# Mutating a minibinder against an IS1 family transposase

The target was an IS1 family transposase from Gammaproteobacteria.

Target sequence: MKQIELWPDFVALRLTGISLIKIKNILGMSMHAITNREKALQKMVKDLFPDLAEWWLPHHQWQDRRLTSQVEKEKQVFMSFLDTLLYQETLDCPTCGNVMKRLEASKHRPYFVCHRCKTSKNLLSNTELFRLDHVDLWHAYTNYLIKGESNLTIQDMLKISHICALNWRKRFIKQMTSMGLDELVFWINWQWGRRQGSIKGAEISKSRKNDQES

Starting binder sequence: MSPEDRQNDLLLKFVGLIPHWLDKVVKESKKKGITFNEDEEWKIKFFVYKSIQKALEETMKENPELNDLEVIIEVIFAVNKAVAELIEEILSR

Co-folded model of the target and the binder:
Amino acid sequence: MKQIELWPDFVALRLTGISLIKIKNILGMSMHAITNREKALQKMVKDLFPDLAEWWLPHHQWQDRRLTSQVEKEKQVFMSFLDTLLYQETLDCPTCGNVMKRLEASKHRPYFVCHRCKTSKNLLSNTELFRLDHVDLWHAYTNYLIKGESNLTIQDMLKISHICALNWRKRFIKQMTSMGLDELVFWINWQWGRRQGSIKGAEISKSRKNDQES
Amino acid sequence: MSPEDRQNDLLLKFVGLIPHWLDKVVKESKKKGITFNEDEEWKIKFFVYKSIQKALEETMKENPELNDLEVIIEVIFAVNKAVAELIEEILSR
Repeated sequence: MKQIELWPDFVALRLTGISLIKIKNILGMSMHAITNREKALQKMVKDLFPDLAEWWLPHHQWQDRRLTSQVEKEKQVFMSFLDTLLYQETLDCPTCGNVMKRLEASKHRPYFVCHRCKTSKNLLSNTELFRLDHVDLWHAYTNYLIKGESNLTIQDMLKISHICALNWRKRFIKQMTSMGLDELVFWINWQWGRRQGSIKGAEISKSRKNDQES
Repeated sequence: MSPEDRQNDLLLKFVGLIPHWLDKVVKESKKKGITFNEDEEWKIKFFVYKSIQKALEETMKENPELNDLEVIIEVIFAVNKAVAELIEEILSR
């Protein structure tokens, strides 16, 4: 019963190229159970999807790519949005019409306070990035996302927590999607797939190397 | 996990299969002398990506009781159909 519930996770992990030994450890399965599932998966894929089975059994390498013209356009749209959040210095007060100035303009939030009536506004209020902090880091963060850098690298380079990096990824993708930047979102997800493909190749090479070196 | 999070998690897992469908389109088109540059191949990959996203959304909305394996199988069938239709369209030029 518990092992049946693990079938979808096994298939998803295996199709993305994770080694059988790693899947065994992730899912807490016996080696016998993993081997039987691999045999059943290969038979099922061969019976149902012969073209996929033919492609899947050989190694398939991912390649780094330059940005396409459309992804470049969409990147520029998103960067212009970030420029507004980062560089806008004034805002008209909705209460009294006086000019509001950015409170901590260079570092953390696009937060504005009216000197006259003490009204405050955050430019993020109607965005998917609401209540996120450190707007000054978001150009660099976006560039790391587009480049396909790992969350660990981003955490180290930007000095943000693990939870922050995970939350930002989810929220930035939502914001890009809400702006209709679907090819940029695909590029970012493709670069994550490229990294997972590199993990796949490394796992296969590591397994072969360990067998030979022991 | 929210339904949206589950859908996005499955979508990311399917990204690894996009090259399979790209290779199928390229191979079938080449039989008729049709080739693609890098930007055109990107558009084909994007088409496949959107087909996966649509198939995931539709399958999970219409069949919320399906487990992830059942969803994956249905999505592969749906994407195979979408790719076959794309190939037919390309070859009818």

None of these binders was made or assayed, so all structures and effects on binding are predictions.

## Step 1: E4L, L17E and K24L

The helix 1 mutations E4L, L17E and K24L were together predicted to be harmful. Binder E4 and K24 had formed salt bridges with target K174 and D51, respectively, while L17 had grazed target L15, L52 and W55. The variant could not be placed reliably on the target. Removing the charge pairs or setting a carboxylate beside a nonpolar patch could each have been costly. The starting sequence remained the working design.

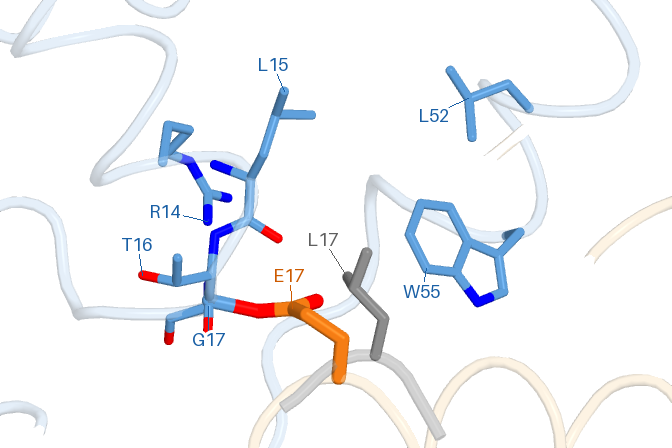
Binder L17E is shown with target L15, L52 and W55, with the old side chain in gray, the new one in orange and target residues in blue. Throughout, dashed lines are the polar contacts of just the one model drawn; the text goes by what most predictions agree on, which may be fewer bonds.

## Step 2: Y49K

With Y49K in helix 2, the binder was predicted to bind far more weakly. The tyrosine had rested against target F186 and hydrogen-bonded to target N189, and without it no dependable binding mode emerged. A flexible, charged lysine probably could not replace a ring that supplied both a flat surface and a well-positioned hydroxyl. Y49 was retained.

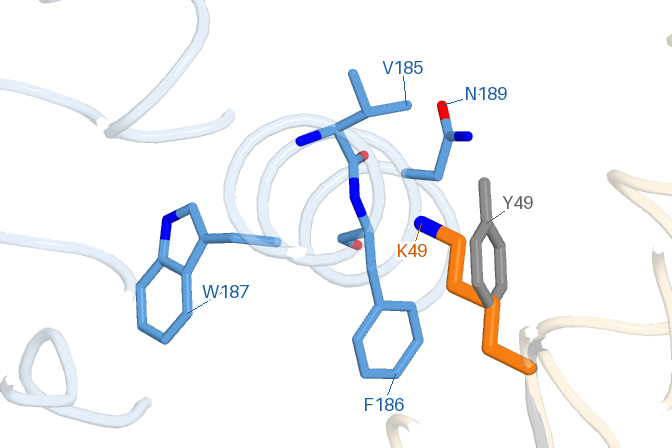
Binder Y49K is overlaid on the earlier design's pose, with target V185, F186, W187 and N189.

## Step 3: G16E and I76D

Pairing G16E in helix 1 with I76D in helix 3 was predicted to be roughly neutral. Binder position 16 traded glancing contacts with target W55 and W62 for equally faint ones with G193 and K200. I76 had leaned on target F49, whereas D76 found no lasting partner. The binder also shifted, separating its V15, P19 and H20 from target N189, W62 and D51, respectively. The contacts did not explain why these losses cost so little. Neither mutation was kept.

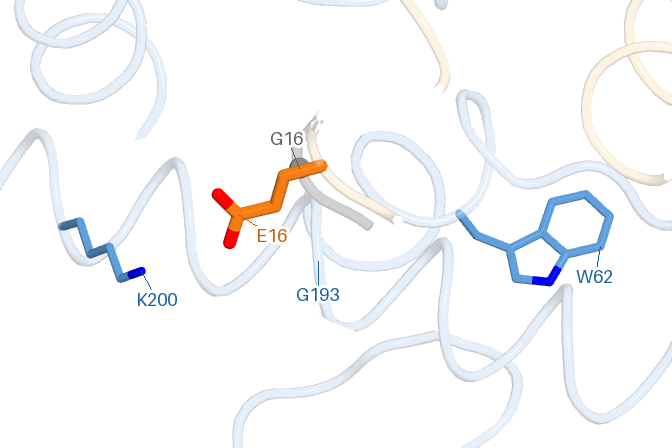
Binder G16E appears with target W62, G193 and K200.

## Step 4: L17W, K43L and F46L

This step combined L17W in helix 1 with K43L and F46L in helix 2, and the modelled interface deteriorated sharply. Binder K43 had paired with target E183, and F46 had covered target D182, E183 and F186. The variant's position was uncertain, leaving several possible causes: a lost salt bridge, a lost aromatic face, or crowding by tryptophan where L17 had only skimmed target L15, L52 and W55. All three mutations were dropped.

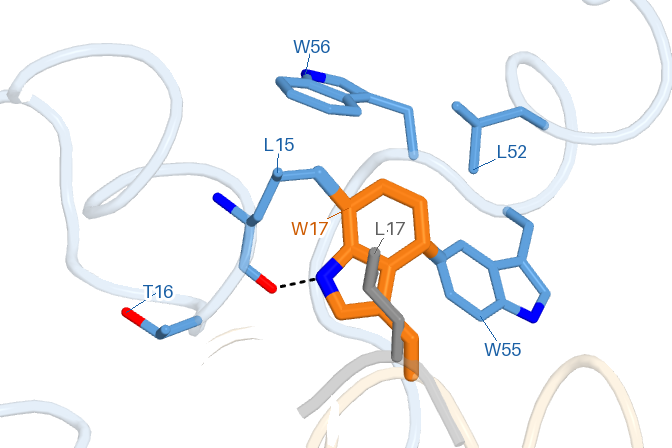
Binder L17W is drawn with target L15, T16, L52, W55 and W56.

## Step 5: F46V and N67L

F46V in helix 2 and N67L in the loop before helix 3 were jointly predicted to be deleterious. Binder N67 had touched target P8, but no trustworthy complex showed what leucine did there. Valine probably could not span the surface that F46 had covered around target F186, and it is also less suited to a helix. Both variants with a smaller residue at position 46 had now fared poorly, although neither isolated that change. The working design stood.

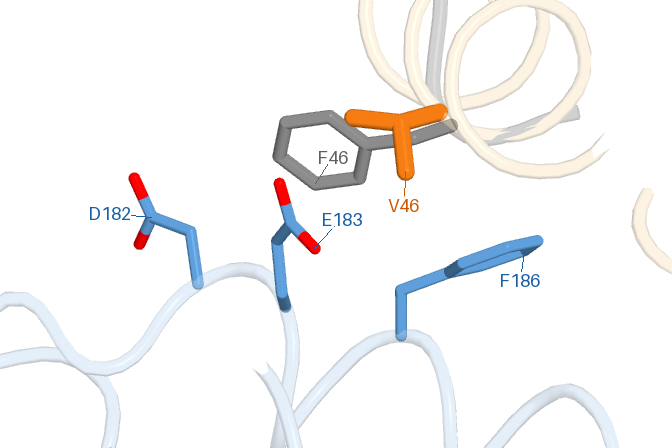
Binder F46V is shown with target D182, E183 and F186.

## Step 6: W42E

The single helix 2 mutation W42E was predicted to be harmful. Binder W42 had nestled among target T68, V71, F186, W187 and W190 while donating a hydrogen bond to E183. The variant had no convincing placement. Glutamate presumably left this largely nonpolar site unfilled and brought a negative charge toward target E183, so the tryptophan stayed.

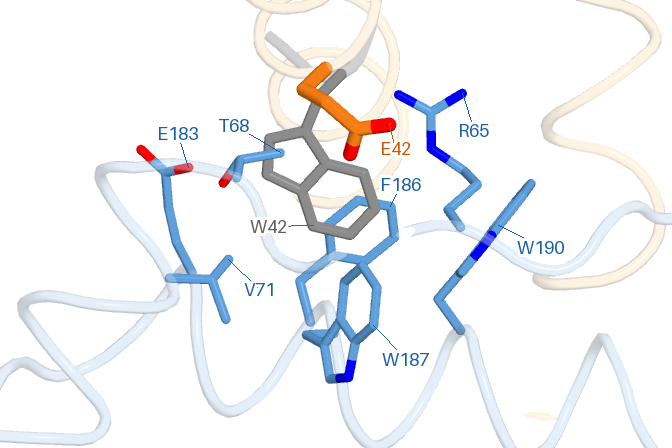
Binder W42E is superimposed on the earlier design's pose, with target T68, V71, E183, F186, W187 and W190.

## Step 7: E4W and E38D

Carrying E4W in helix 1 and E38D in helix 2, the binder was predicted to bind more tightly. Position 4 gave up its salt bridge to target K174, and the new indole lay against target K170 and K174, whose long hydrocarbon stems can support a ring. Position 38 exchanged a backbone hydrogen bond with target R65 for a salt bridge with target R66. Either mutation could have supplied the gain, and both entered the working design.

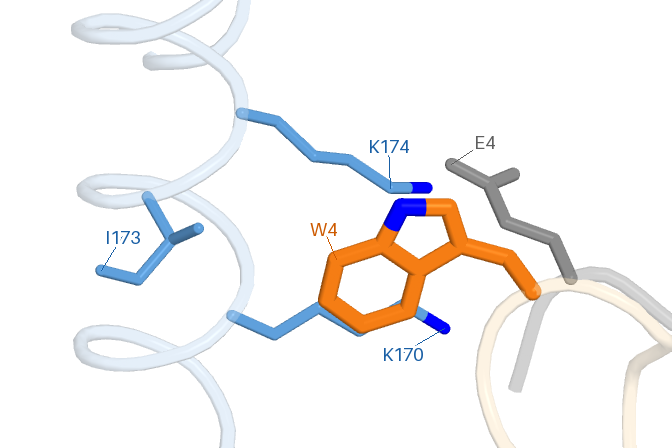
Binder E4W appears with target K170, I173 and K174.

## Step 8: K45E

The modelled interface improved with K45E, a charge reversal in helix 2. Binder K45 had formed a salt bridge with target D64, though in the starting model it had sat near the like charge of target R65. E45 paired with R65 and still rested on target F186 and W190, suggesting that an acid suited this spot better. Elsewhere, binder W42 and L69 gained contact with target R65 and W7, respectively, while binder P19 left target W190. K45E was carried forward.

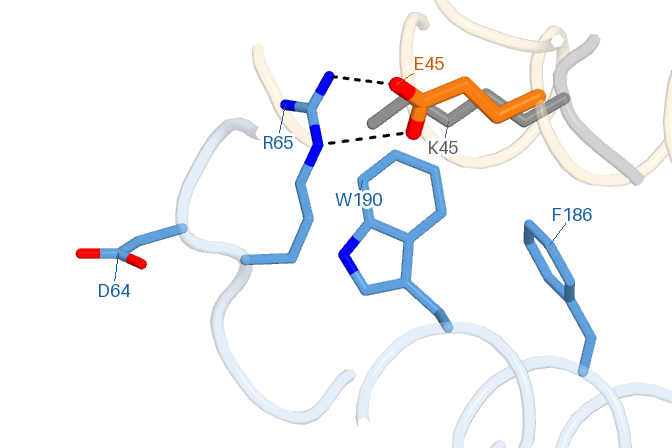
Binder K45E is drawn with target D64, R65, F186 and W190.

## Step 9: L12F and N80R

L12F in helix 1 and N80R in helix 3 were predicted to be harmless as a pair, with no clear benefit. F12 kept the leucine's contacts with target N189 and W192 and also reached G193. N80 had only brushed target F49, whereas R80 formed a salt bridge with target D51. However, the binder moved, parting its H20 from target L52 and W55 and its L69 from target W7. The gains and losses may have cancelled, and the pair was not adopted.

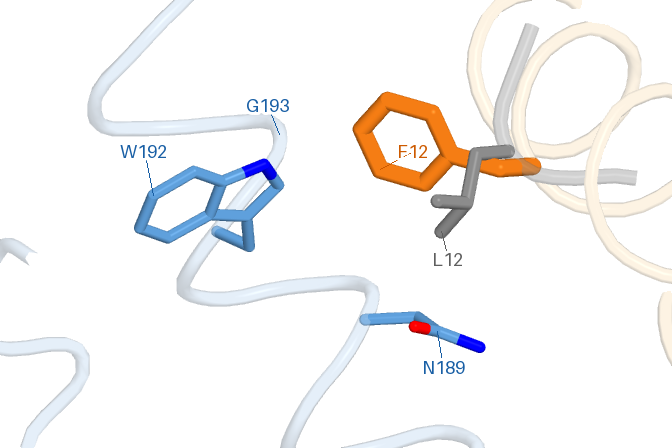
Binder L12F is shown with target N189, W192 and G193.

## Step 10: E45T

After E45T in helix 2, the binder was predicted to bind more weakly. Threonine still touched target F186 but lost the glutamate's contact with W190 and its salt bridge to R65. Binder D38, which by then also paired with target R65 in the working design, lost that bridge too. A short, uncharged side chain seemed a poorer partner for the arginine, and E45 was kept.

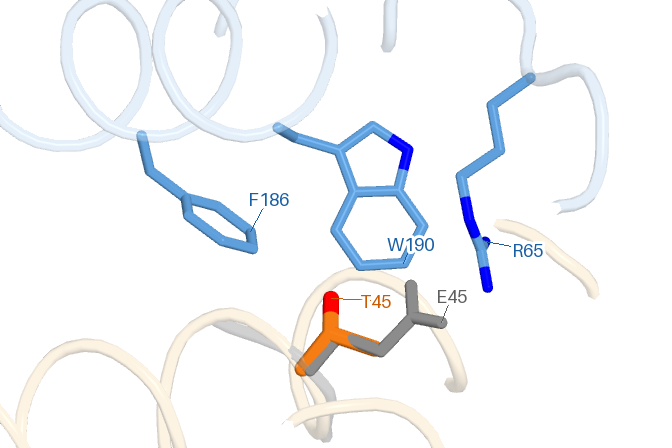
Binder E45T appears with target R65, F186 and W190.

## Step 11: W42S

W42S in helix 2 was predicted to be strongly deleterious. The tryptophan's broad packing and its hydrogen bond to target E183 gave way to a marginal contact with target R65. Binder D38 and E41 also lost their salt bridges to R65, and binder E45 came away from target W190. Together with W42E, this suggested that the indole was an anchor, perhaps one that also held the neighbouring acids in place. The mutation was discarded.

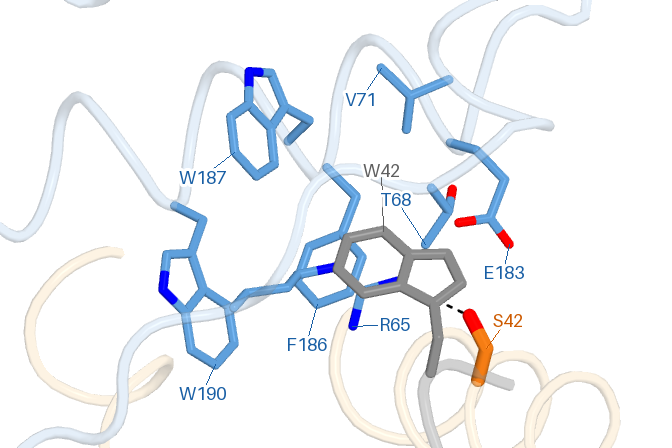
Binder W42S is drawn with target R65, E183, F186, W187 and W190.

## Step 12: L12I, E45H and K50R

When L12I in helix 1 was combined with E45H and K50R in helix 2, the modelled interface deteriorated greatly. I12 held on to target N189 but lost W192. H45 lay against target R65, F186 and W190 without the salt bridge, and binder D38's bridge to R65 became a backbone hydrogen bond. R50 preserved the pairing with target D182, and binder P19 regained target W190. Poorer charge pairing at R65 and reduced packing at position 12 were plausible causes, but could not be separated. The working design was unchanged.

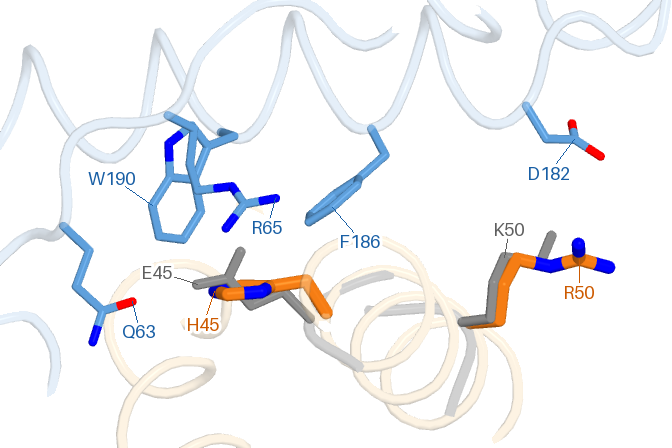
Binder E45H and K50R are shown with target R65, D182, F186 and W190.

## Step 13: Y49V

Y49V in helix 2 was predicted to be very harmful. No reliable arrangement of the complex was found. Valine is nonpolar, but it lacks both the ring that had met target F186 and a hydroxyl for target N189. Since lysine had also fared badly, the position appeared to need more than length or hydrophobicity alone. The tyrosine remained.

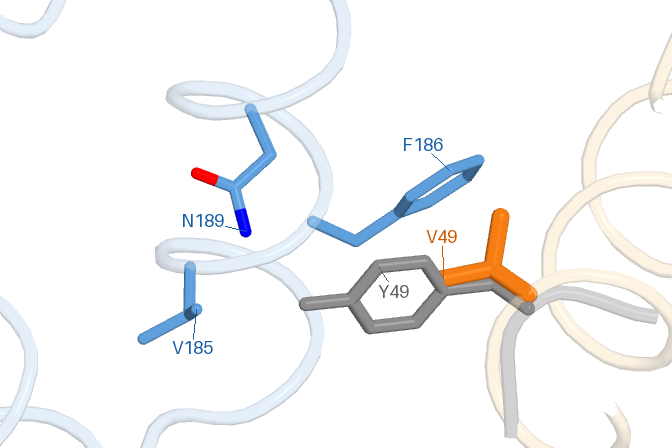
Binder Y49V is overlaid on the earlier design's pose, with target V185, F186 and N189.

## Step 14: E45R and F77M

A variant with E45R in helix 2 and F77M in helix 3 was predicted to bind more weakly. R45 kept the packing against target F186 and W190 but put a positive charge beside R65, which also lost its bridges to binder D38 and E41. Binder W42 no longer hydrogen-bonded to target E183. M77 touched target F49 as phenylalanine had, and binder D23 and I72 gained contacts with target W55 and L15, respectively. Repulsion at position 45 seemed the likeliest cause, and neither mutation was retained.

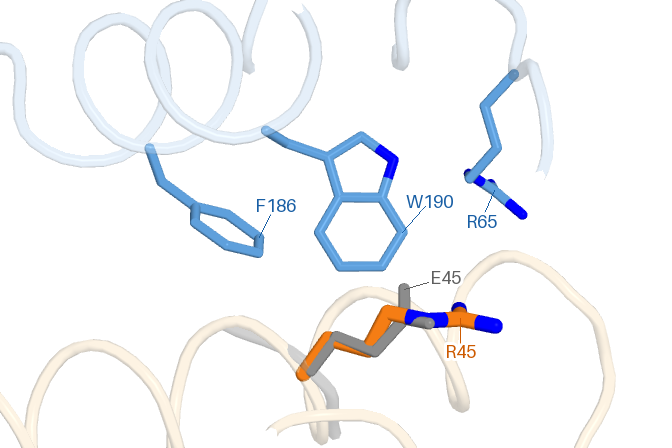
Binder E45R appears with target R65, F186 and W190.

## Step 15: N8Y, E45D and F77V

N8Y in helix 1, E45D in helix 2 and F77V in helix 3 were collectively predicted to be beneficial. N8 had lacked a stable partner, whereas Y8 lay against target K170, I173 and N189 and hydrogen-bonded to N189. The shorter D45 kept the bridge to target R65 and the contact with F186 but lost W190, and binder D38 lost its own bridge to R65. V77 still met target F49. The tyrosine's new contacts offered a plausible explanation, although no variant tested it alone. All three joined the working design.

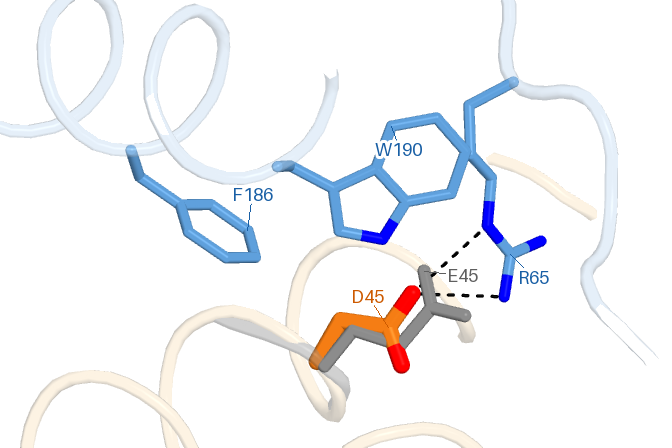
Binder E45D is drawn with target R65, F186 and W190.

## The final design

The best design came from step 15. It differed from the start by E4W, N8Y, E38D, K45D and F77V, was predicted to bind far more tightly, and had a confidently modelled interface.

Final binder sequence: MSPWDRQYDLLLKFVGLIPHWLDKVVKESKKKGITFNDDEEWKIDFFVYKSIQKALEETMKENPELNDLEVIIEVIVAVNKAVAELIEEILSR

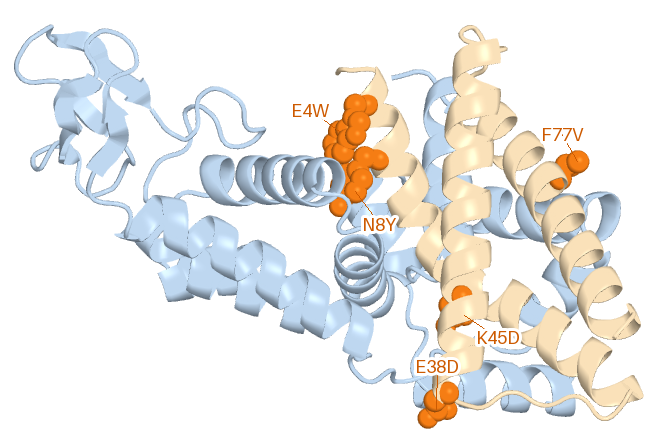
The whole final complex is shown with the target in pale blue, the binder in pale orange and the side chains that differ from the start as orange spheres.

## What this target wants from a binder

The predictions favored an aromatic face on binder helix 2 against the target helix bearing F186, W187 and W190. Binder W42 and Y49, each combining ring packing with a hydrogen bond, had the clearest support. The case for F46 came only from combined mutations. Beside these rings, the models preferred glutamate or aspartate at position 45, joining binder E41 in pairing with target R65. Binder K50 maintained a salt bridge to target D182.

On helix 1, the favored designs placed tryptophan at position 4 and tyrosine at position 8 against the target patch around K170, I173 and K174, although each arrived with other mutations. Helix 3 offered nonpolar side chains to target F49 and seemed more tolerant of change.

The predictions argued against small or charged replacements for binder W42 and Y49, against a neutral or positive residue at position 45 and, less firmly, against shrinking F46. They also gave no clear reward for added contacts when the binder shifted and surrendered others.